A binder for this site had to satisfy two kinds of surface at once: a helical stretch rich in nonpolar side chains, and loops in which an aromatic ring and leucines lay among charged groups and backbone hydrogen-bonding partners. The target was a bacterial protein of the concanavalin A-like lectin/glucanase superfamily, and the binder was a helical miniprotein of 94 residues. All structures and effects reported here came from a structural model and, though plausible, were not verified by experiment.

Target sequence: MGKYMLKTAAIILMAGLGGLGFTSCQKMERPELVLIPDDTARLNGPLQLYLGFEDSPLDSIHFDEGTATGISYVEGVHGKAYQGSATGQIQFASAGKLAEMSSFTVAFWLNTEKHEGGAQCIFMLPNTEDFWGNMFATIEGNGNPDDNSMQLKFNFGPWVDFSGSNGMERLPDMYGKWRHLAFTYDENTSVFSAYLDGQAIPLPAAVANPEANGEPLGPLAFQNVSKFVIGAYQQHIGIQNDPEAWMLRYTGMLDQFRVYTKALTAEEVNTLFASKK

Starting binder sequence: SEEELEEELEELDPETRKAIFEAAAEVVDEILEDLESGREYVVYYDGVEMTREKIMNFLRAFRKMLSGNDARAVKEMLDEYREIFKSLIKQYLE

The predicted pose of the binder on its target:
Amino acid sequence: MGKYMLKTAAIILMAGLGGLGFTSCQKMERPELVLIPDDTARLNGPLQLYLGFEDSPLDSIHFDEGTATGISYVEGVHGKAYQGSATGQIQFASAGKLAEMSSFTVAFWLNTEKHEGGAQCIFMLPNTEDFWGNMFATIEGNGNPDDNSMQLKFNFGPWVDFSGSNGMERLPDMYGKWRHLAFTYDENTSVFSAYLDGQAIPLPAAVANPEANGEPLGPLAFQNVSKFVIGAYQQHIGIQNDPEAWMLRYTGMLDQFRVYTKALTAEEVNTLFASKK
Amino acid sequence: SEEELEEELEELDPETRKAIFEAAAEVVDEILEDLESGREYVVYYDGVEMTREKIMNFLRAFRKMLSGNDARAVKEMLDEYREIFKSLIKQYLE
């Protein structure tokens, strides 16, 4: 095919999706899956950050490109996935509407190996005036070769610690395979929920129903947000102090990272898991 | 078999697909050069005009998918952002 014909074909491909007969449509009925009504790329919808990691640190919602350092892209759950390292991160110059969330869903696929010591940070919504930031998830070390469970911590003001004590089971069978995690908070009910592979994780009432000053927590009000970070703590990008020695970067894989400004239902979370998108 | 090839990027001969994606990458590079030189592209997404920077970020991400010869990723991007691509190509050809 000559260069002129190839350029014409490329223009037809880009301008007219049906011009080359390209389709991936599945004509199969999908009565078992609930379509997530806000899963389209819409600026004012509840989905406000979507990182597919298709060879790029692009946020597909607002078309903001992150600054990636020390990472690569590998085969993932859907297309390519983020591959972290001891020096890896993506930072975004602005958190956009994530700075304004009063409710949330954070959902992603991860696949990682055990590490010893320290705590690896999966993501962090920074706070320029607070050592702990506004919201983050971390993985504690596990040096036991016979234990595939994970101590994950999720913080959004309240601490949620899957420690294996106080009614909080460690997350089972987490290493060496792809697993899906979702965390939701609904400001109207003040209910926090967590999901593993689309299934709700049982939580003690005090964890599921966070309070402030003896009252239901209510709407969140994140403060002093300036950036957003994947794979590292805010301290790694120069916010709030030098990193402490125990603050580790996430060295595993991450895929299909999504942040919503509302609490998805259990059914909607299961749809994210089942569709692998 | 011919009908299958017309319906799926994945069904194209891999070398033919790579050549088409390389040509598409050249079109993308020309649009990026236009944007850097100050030529205006007026592109709307969800009813809001995209800034020059966002158009360039979008195109750079697509450029990487083309370079990877990833038929599924390219098709998904084209399907999802059809209005953006149509607008860019229309103005590119003007």

Each round applied one or two changes to the template, the best binder obtained up to that point.

Round 1 introduced E4S/F58L. Binder Glu4, in the N-terminal loop, had no lasting contact with the target, while Phe58 in helix 3 rested against target Phe63. The pair was predicted to improve binding and entered the template. Ser4 remained free, Leu58 still met target Phe63, and binder Ala24 gained contact with target Met14. A smaller side chain at position 58 may have let the helices settle more closely, but neither change was tested alone.

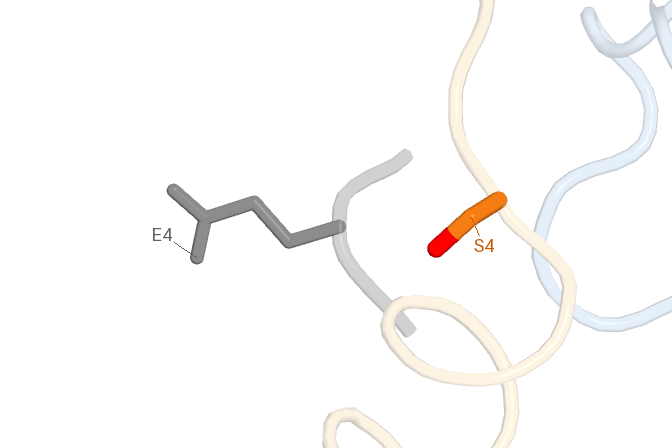
E4S, with the old binder overlaid on the new pose and no target residue near enough to draw; close-ups show old side chains in gray, new ones in orange and target residues in blue. Dashes in these pictures mark polar contacts in a single prediction; some don't hold up in repeat predictions, and the text doesn't count them.

In round 2, K64S replaced a helix 3 lysine that lay against target Asp55. Binding was predicted to stay about the same, and the template was kept. Ser64 also touched Asp55, suggesting that a long, positive side chain offered little extra beside this acidic residue.

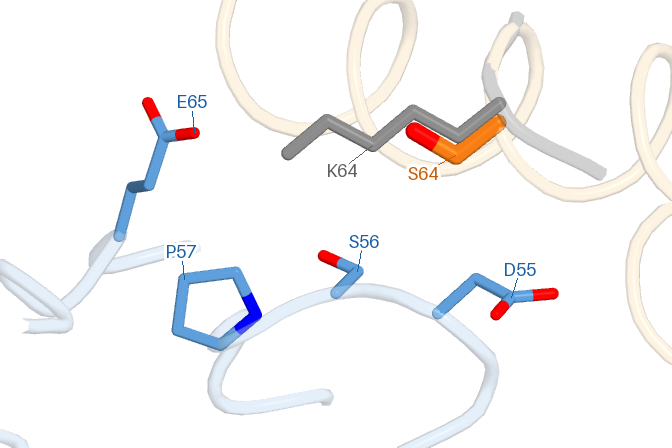
K64S with target Asp55, Ser56, Pro57 and Glu65.

Round 3 tested Y81N in helix 4, where the tyrosine had hydrogen-bonded to the backbone of target Ser60 and leaned on target Phe63. This change was predicted to improve binding and was carried forward. Asn81 stayed against Phe63 but hydrogen-bonded to target Arg42 instead. Binder Tyr45 and the backbone of binder Glu80 also gained hydrogen bonds to Arg42, while binder Asp46 lost its packing there. The compact amide probably left room for the arginine to sit among polar partners.

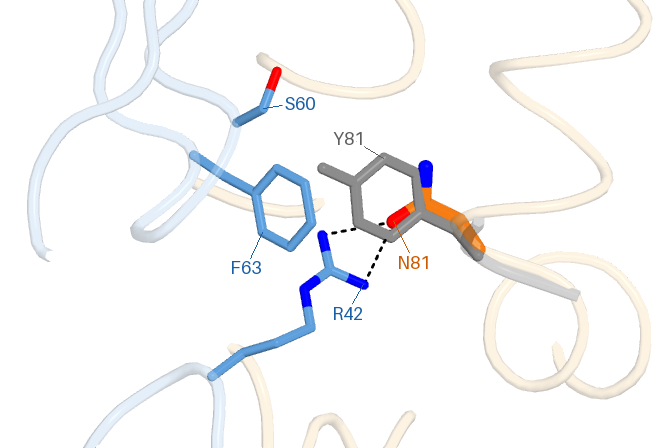
Y81N with target Arg42, Ser60 and Phe63.

The change in round 4, K86R, concerned a helix 4 lysine in contact with target Ala15. No appreciable effect on binding was predicted, so the lysine stayed. Arg86 kept the contact and added a hydrogen bond to the Ala15 backbone, which may have done little more than replace a bond to water.

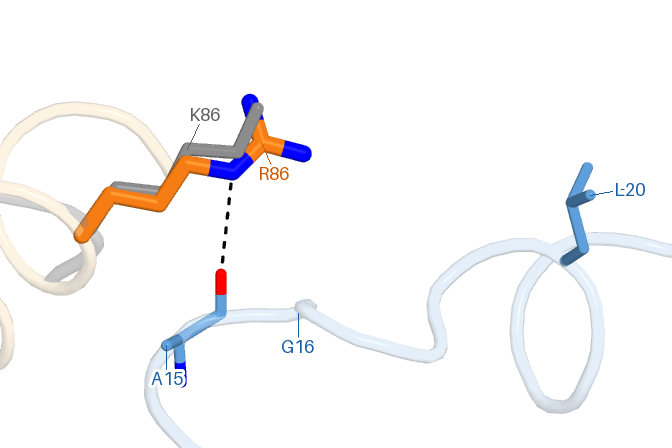
K86R with target Ala15, Gly16 and Leu20.

Round 5 made V27I in helix 2, where the valine touched target Lys7 and Met14. Predicted binding was essentially unchanged, and the template stood. Ile27 additionally reached target Ala10 and Ile11, but binder Val28 lost contact with Met14 and binder Glu30 lost its salt bridge to Lys7. The extra carbon thus appeared to redistribute contacts without a net gain.

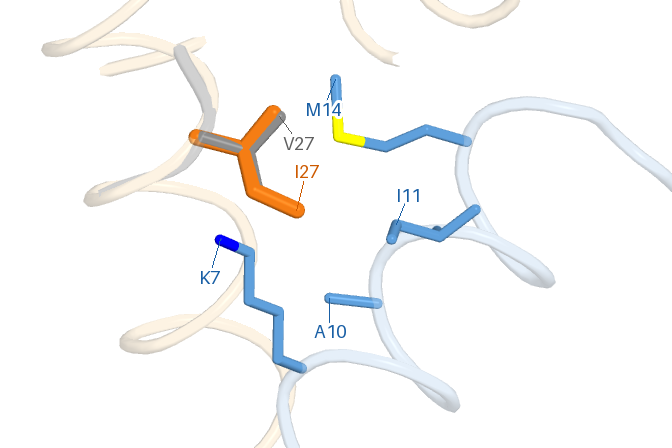
V27I with target Lys7, Ala10, Ile11 and Met14.

Round 6 combined E2W/L58V. Binder Glu2, in the N-terminal loop, had no regular partner, and Leu58 lay on target Phe63. The variant was predicted to bind much like the template and was not adopted. Trp2 found no stable contact, while Val58 still touched Phe63. Binder Asp70 and Glu76 came near the like charges of target Asp55 and Glu54, respectively. Position 58 seemed to accept either aliphatic residue, at least in this combination.

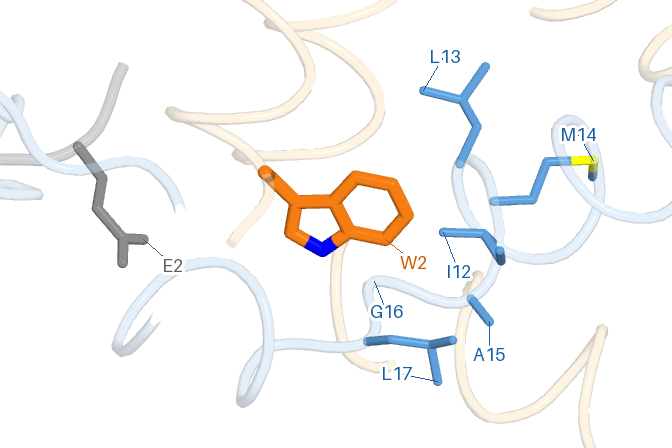
E2W, with the old binder overlaid on the new pose, beside target residues Ile12 through Leu17.

In round 7, E6A removed a helix 1 glutamate that had no persistent target contact. The prediction for binding hardly moved, and the template was retained. Ala6 grazed target Leu13, and binder Glu3 and Leu5 formed main-chain hydrogen bonds with target Gly19 and Leu17, respectively. Binder Ala24 and Leu78, however, lost contact with target Met14, possibly cancelling any benefit.

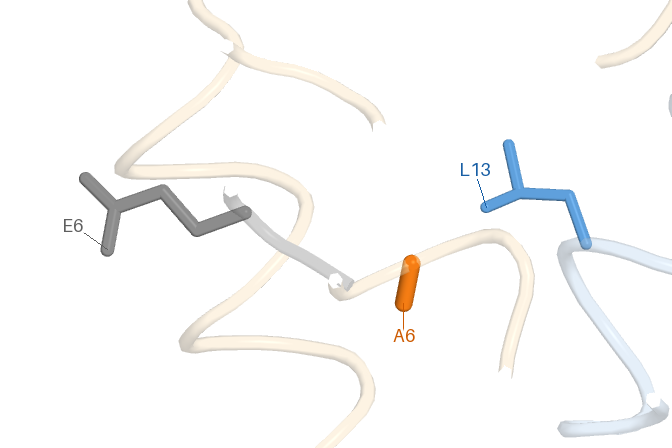
E6A near target Leu13, with the old binder superimposed on the new pose.

Round 8 examined I20V, shortening a helix 2 side chain that sat against target Ala9. The change was predicted to be neutral for binding and was set aside. Val20 preserved the contact, so the additional carbon of isoleucine was probably dispensable.

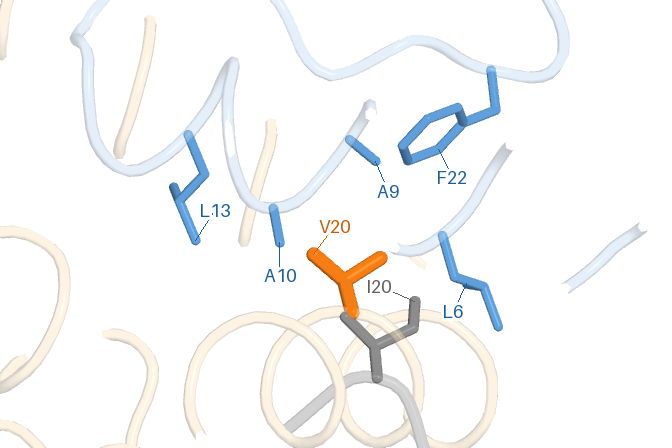
I20V with target Leu6, Ala9, Ala10, Leu13 and Phe22.

Round 9 joined two earlier changes as E6A/V27I. In the template, Glu6 was unengaged and Val27 met target Lys7 and Met14. Together they were predicted to leave binding about where it was, and neither was kept. Ala6 brushed target Leu13 and Ile27 added target Ala10. As in round 5, binder Val28 and Glu30 lost their interactions with Met14 and Lys7, consistent with the same exchange of contacts.

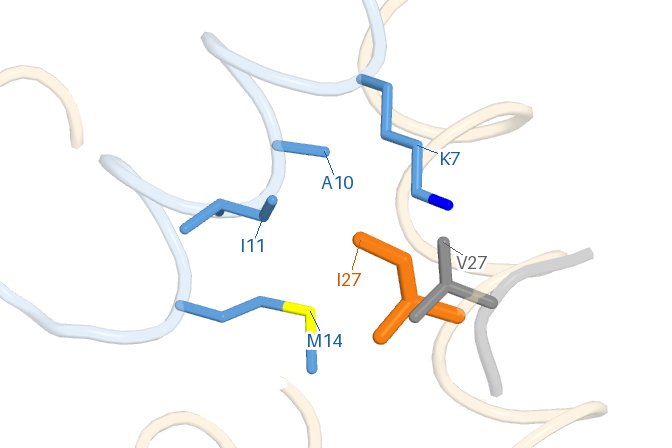
V27I from the paired change, with target Lys7, Ala10, Ile11 and Met14.

R52A, in round 10, truncated a helix 3 arginine without a steady partner on the target. Modelled binding remained similar, leaving the template in place. Ala52 was equally uninvolved, as expected for a position outside the interface.

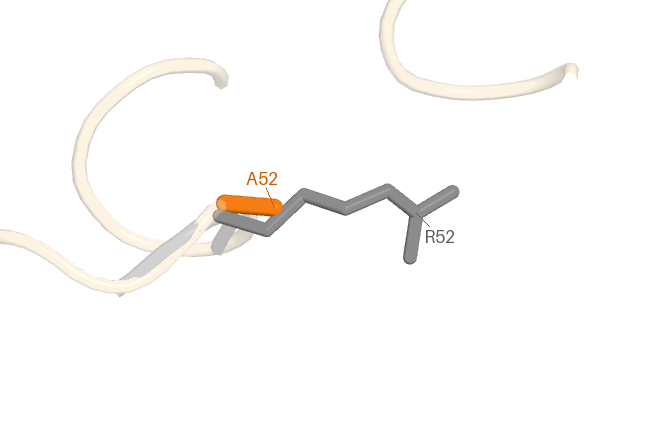
R52A, with no target residue close enough to be drawn.

Round 11 applied A25I to a helix 2 alanine that made no sustained target contact. It was predicted neither to improve nor to impair binding noticeably, and was dropped. Ile25 did not engage the target either, so its added nonpolar surface presumably went unused. The neighboring binder Ala24 lost contact with target Met14 at no evident cost.

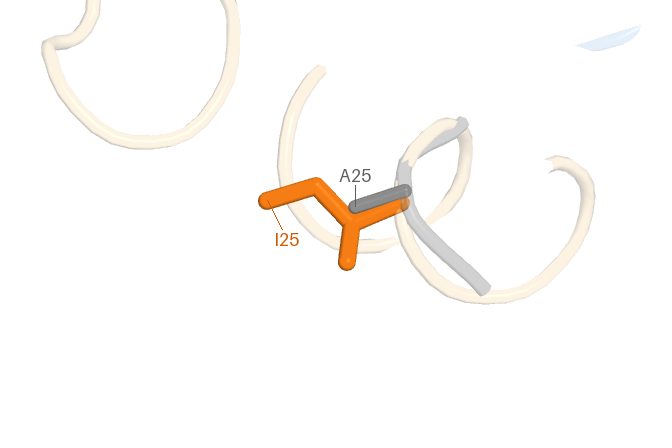
A25I, with no target residue within drawing range.

In round 12, E2D shortened the unengaged glutamate near the binder's N terminus. The template was again retained, since predicted binding was comparable. Asp2 made only glancing contact with target Lys27 and Glu29, probably too slight for either charge to matter.

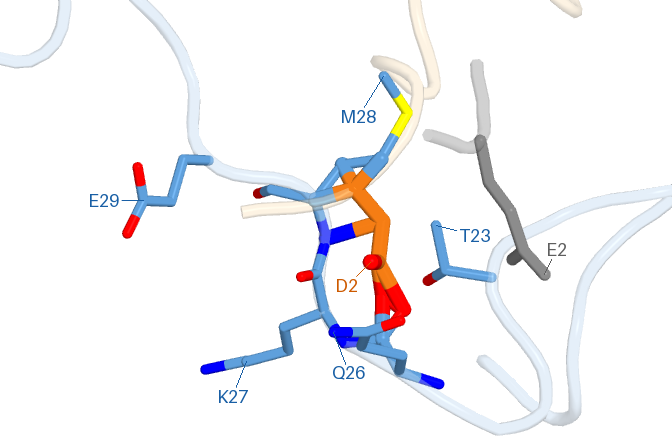
E2D, with the old binder overlaid on the new pose, near target Thr23, Gln26, Lys27, Met28 and Glu29.

Round 13 introduced D46N/N57Y. Binder Asp46, in a loop, had touched target Leu43 and hydrogen-bonded to its backbone. Asn57, in helix 3, had hydrogen-bonded to the backbone of target Phe63 and rested on target Glu65. The pair was predicted to impair binding severely and was discarded. The binder shifted on the target: Asn46 had no stable contact, and binder Tyr45 lost its hold on target Arg42 and Leu43. Tyr57 lay instead against target Ala119, Trp132, Glu140 and Trp246, with a hydrogen bond to Glu140. Loss of the bonds to the target backbone may have released the original pose, although this round could not apportion the effect between the changes.

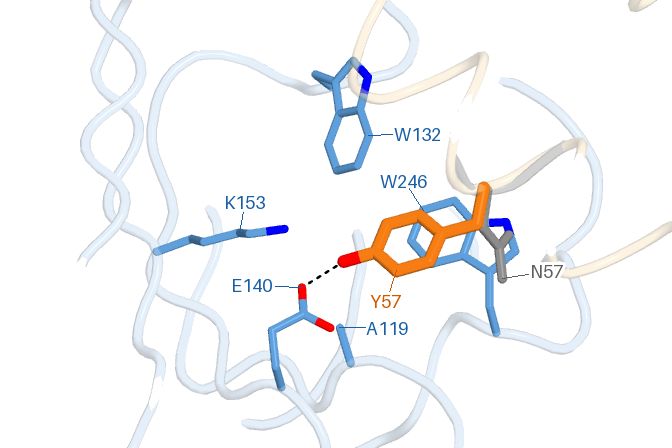
N57Y, with the old binder superimposed on the new pose, among target Ala119, Trp132, Glu140, Lys153 and Trp246.

In round 14, E30G removed the helix 2 glutamate that formed a salt bridge with target Lys7. Little difference in binding was predicted, and the template stayed as it was. Gly30 had no lasting contact, and binder Tyr92 lost its hydrogen bond to Lys7. Meanwhile, binder Val27 and Ile89 reached target Ile11, and binder Arg82 hydrogen-bonded to the backbone of target Leu13. These gains may have compensated, or the salt bridge may have been worth little in competition with water.

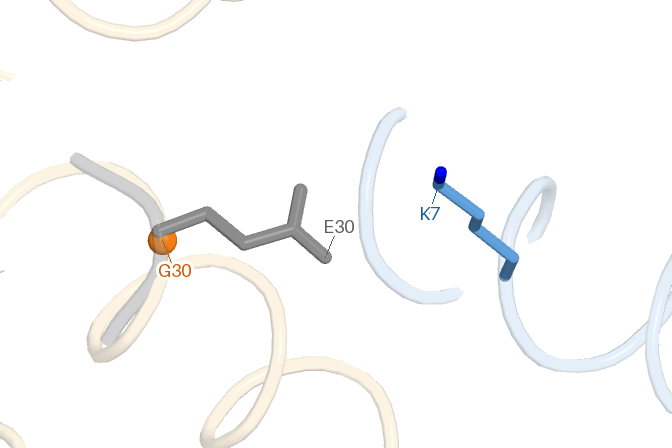
E30G with target Lys7.

Round 15 paired E6A/K86R, altering the binder's free Glu6 and the lysine that lay against target Ala15. Like each change alone, the combination was predicted to have no clear effect on binding, and it was not carried forward. Ala6 made no steady contact, and Arg86 only skimmed target Met14 and Ala15. The hydrogen bond seen in round 4 was absent, suggesting that it had been marginal.

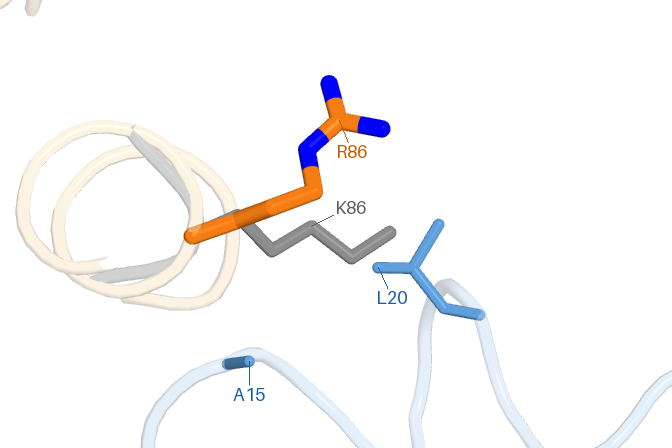
K86R from the paired change, with target Ala15 and Leu20.

Round 16 tested N57K, replacing the asparagine that bonded to the backbone of target Phe63 and touched target Glu65. The change was predicted to impair binding greatly and was rejected. Lys57 lay against Phe63 and formed a salt bridge with target Asp64, but the backbone hydrogen bond was gone. Binder Lys64 gained a salt bridge to Glu65, while binder Asp70 approached the like charge of target Asp55. In the binder's loop, Tyr45 lost its packing against target Ile61, Asp46 its hydrogen bond to target Leu43, and Val48 its contact with that leucine. Together with round 13, this suggested that the short amide held the binder in register in a way that the larger lysine and tyrosine could not.

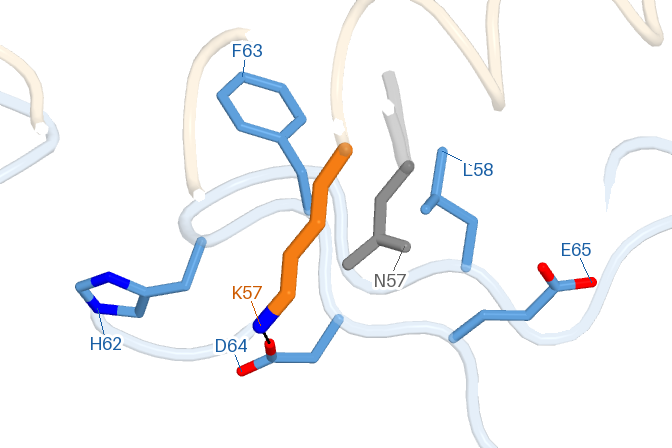
N57K with target Leu58, His62, Phe63, Asp64 and Glu65.

In round 17, R72K exchanged a helix 4 arginine that lightly touched target His78. Binding was predicted to be much the same, and the arginine was kept. Lys72 made similarly faint contact, as might be expected when charge is conserved at the rim of an interface.

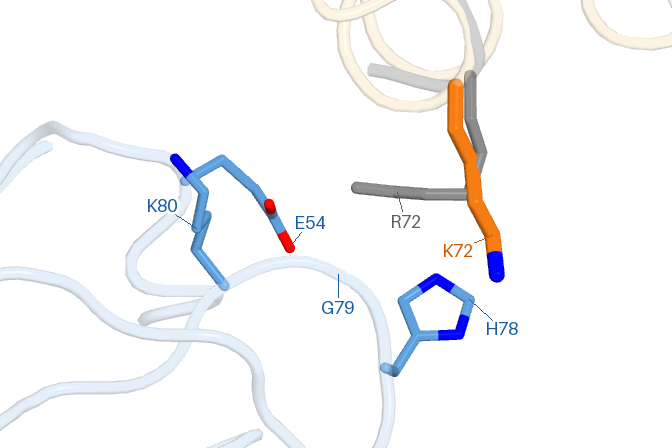
R72K with target Glu54, His78, Gly79 and Lys80.

The best design overall was the template established in round 3. Its changes, E4S/F58L/Y81N, were together predicted to improve binding greatly over the start.

Final binder sequence: SEESLEEELEELDPETRKAIFEAAAEVVDEILEDLESGREYVVYYDGVEMTREKIMNLLRAFRKMLSGNDARAVKEMLDENREIFKSLIKQYLE

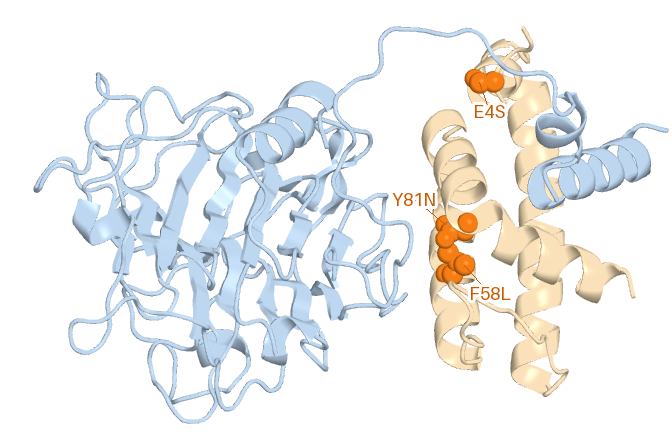
The final complex, with the target in pale blue, the binder in pale orange and the side chains that differ from the start as orange spheres.

The predictions favored a binder that covered two nonpolar patches. On the target helix, Leu13 and Met14 were met by hydrophobic binder residues including Phe21, Ala24, Val27, Val28, Phe62, Leu78, Phe85 and Ile89. In the target loops, Phe63 was surrounded by binder Tyr45, Met50, Lys54, Leu58, Asn81 and Ile84. An aliphatic residue appeared to suit position 58, although it was never varied alone, and either valine or isoleucine served at positions 20 and 27.

Beside the loop patch, the predictions favored short polar side chains: binder Asn57 for the backbone of target Phe63, and binder Asn81 for target Arg42. They also supported preserving the contacts of binder Tyr45 and Asp46 with the target loops, which were eroded in both strongly impaired variants. The main thing to avoid was a long or bulky residue at position 57, even one offering a new salt bridge. Peripheral changes, a lone added hydrogen bond at position 86, and removal of charge at position 30 or 64 made little difference to predicted binding.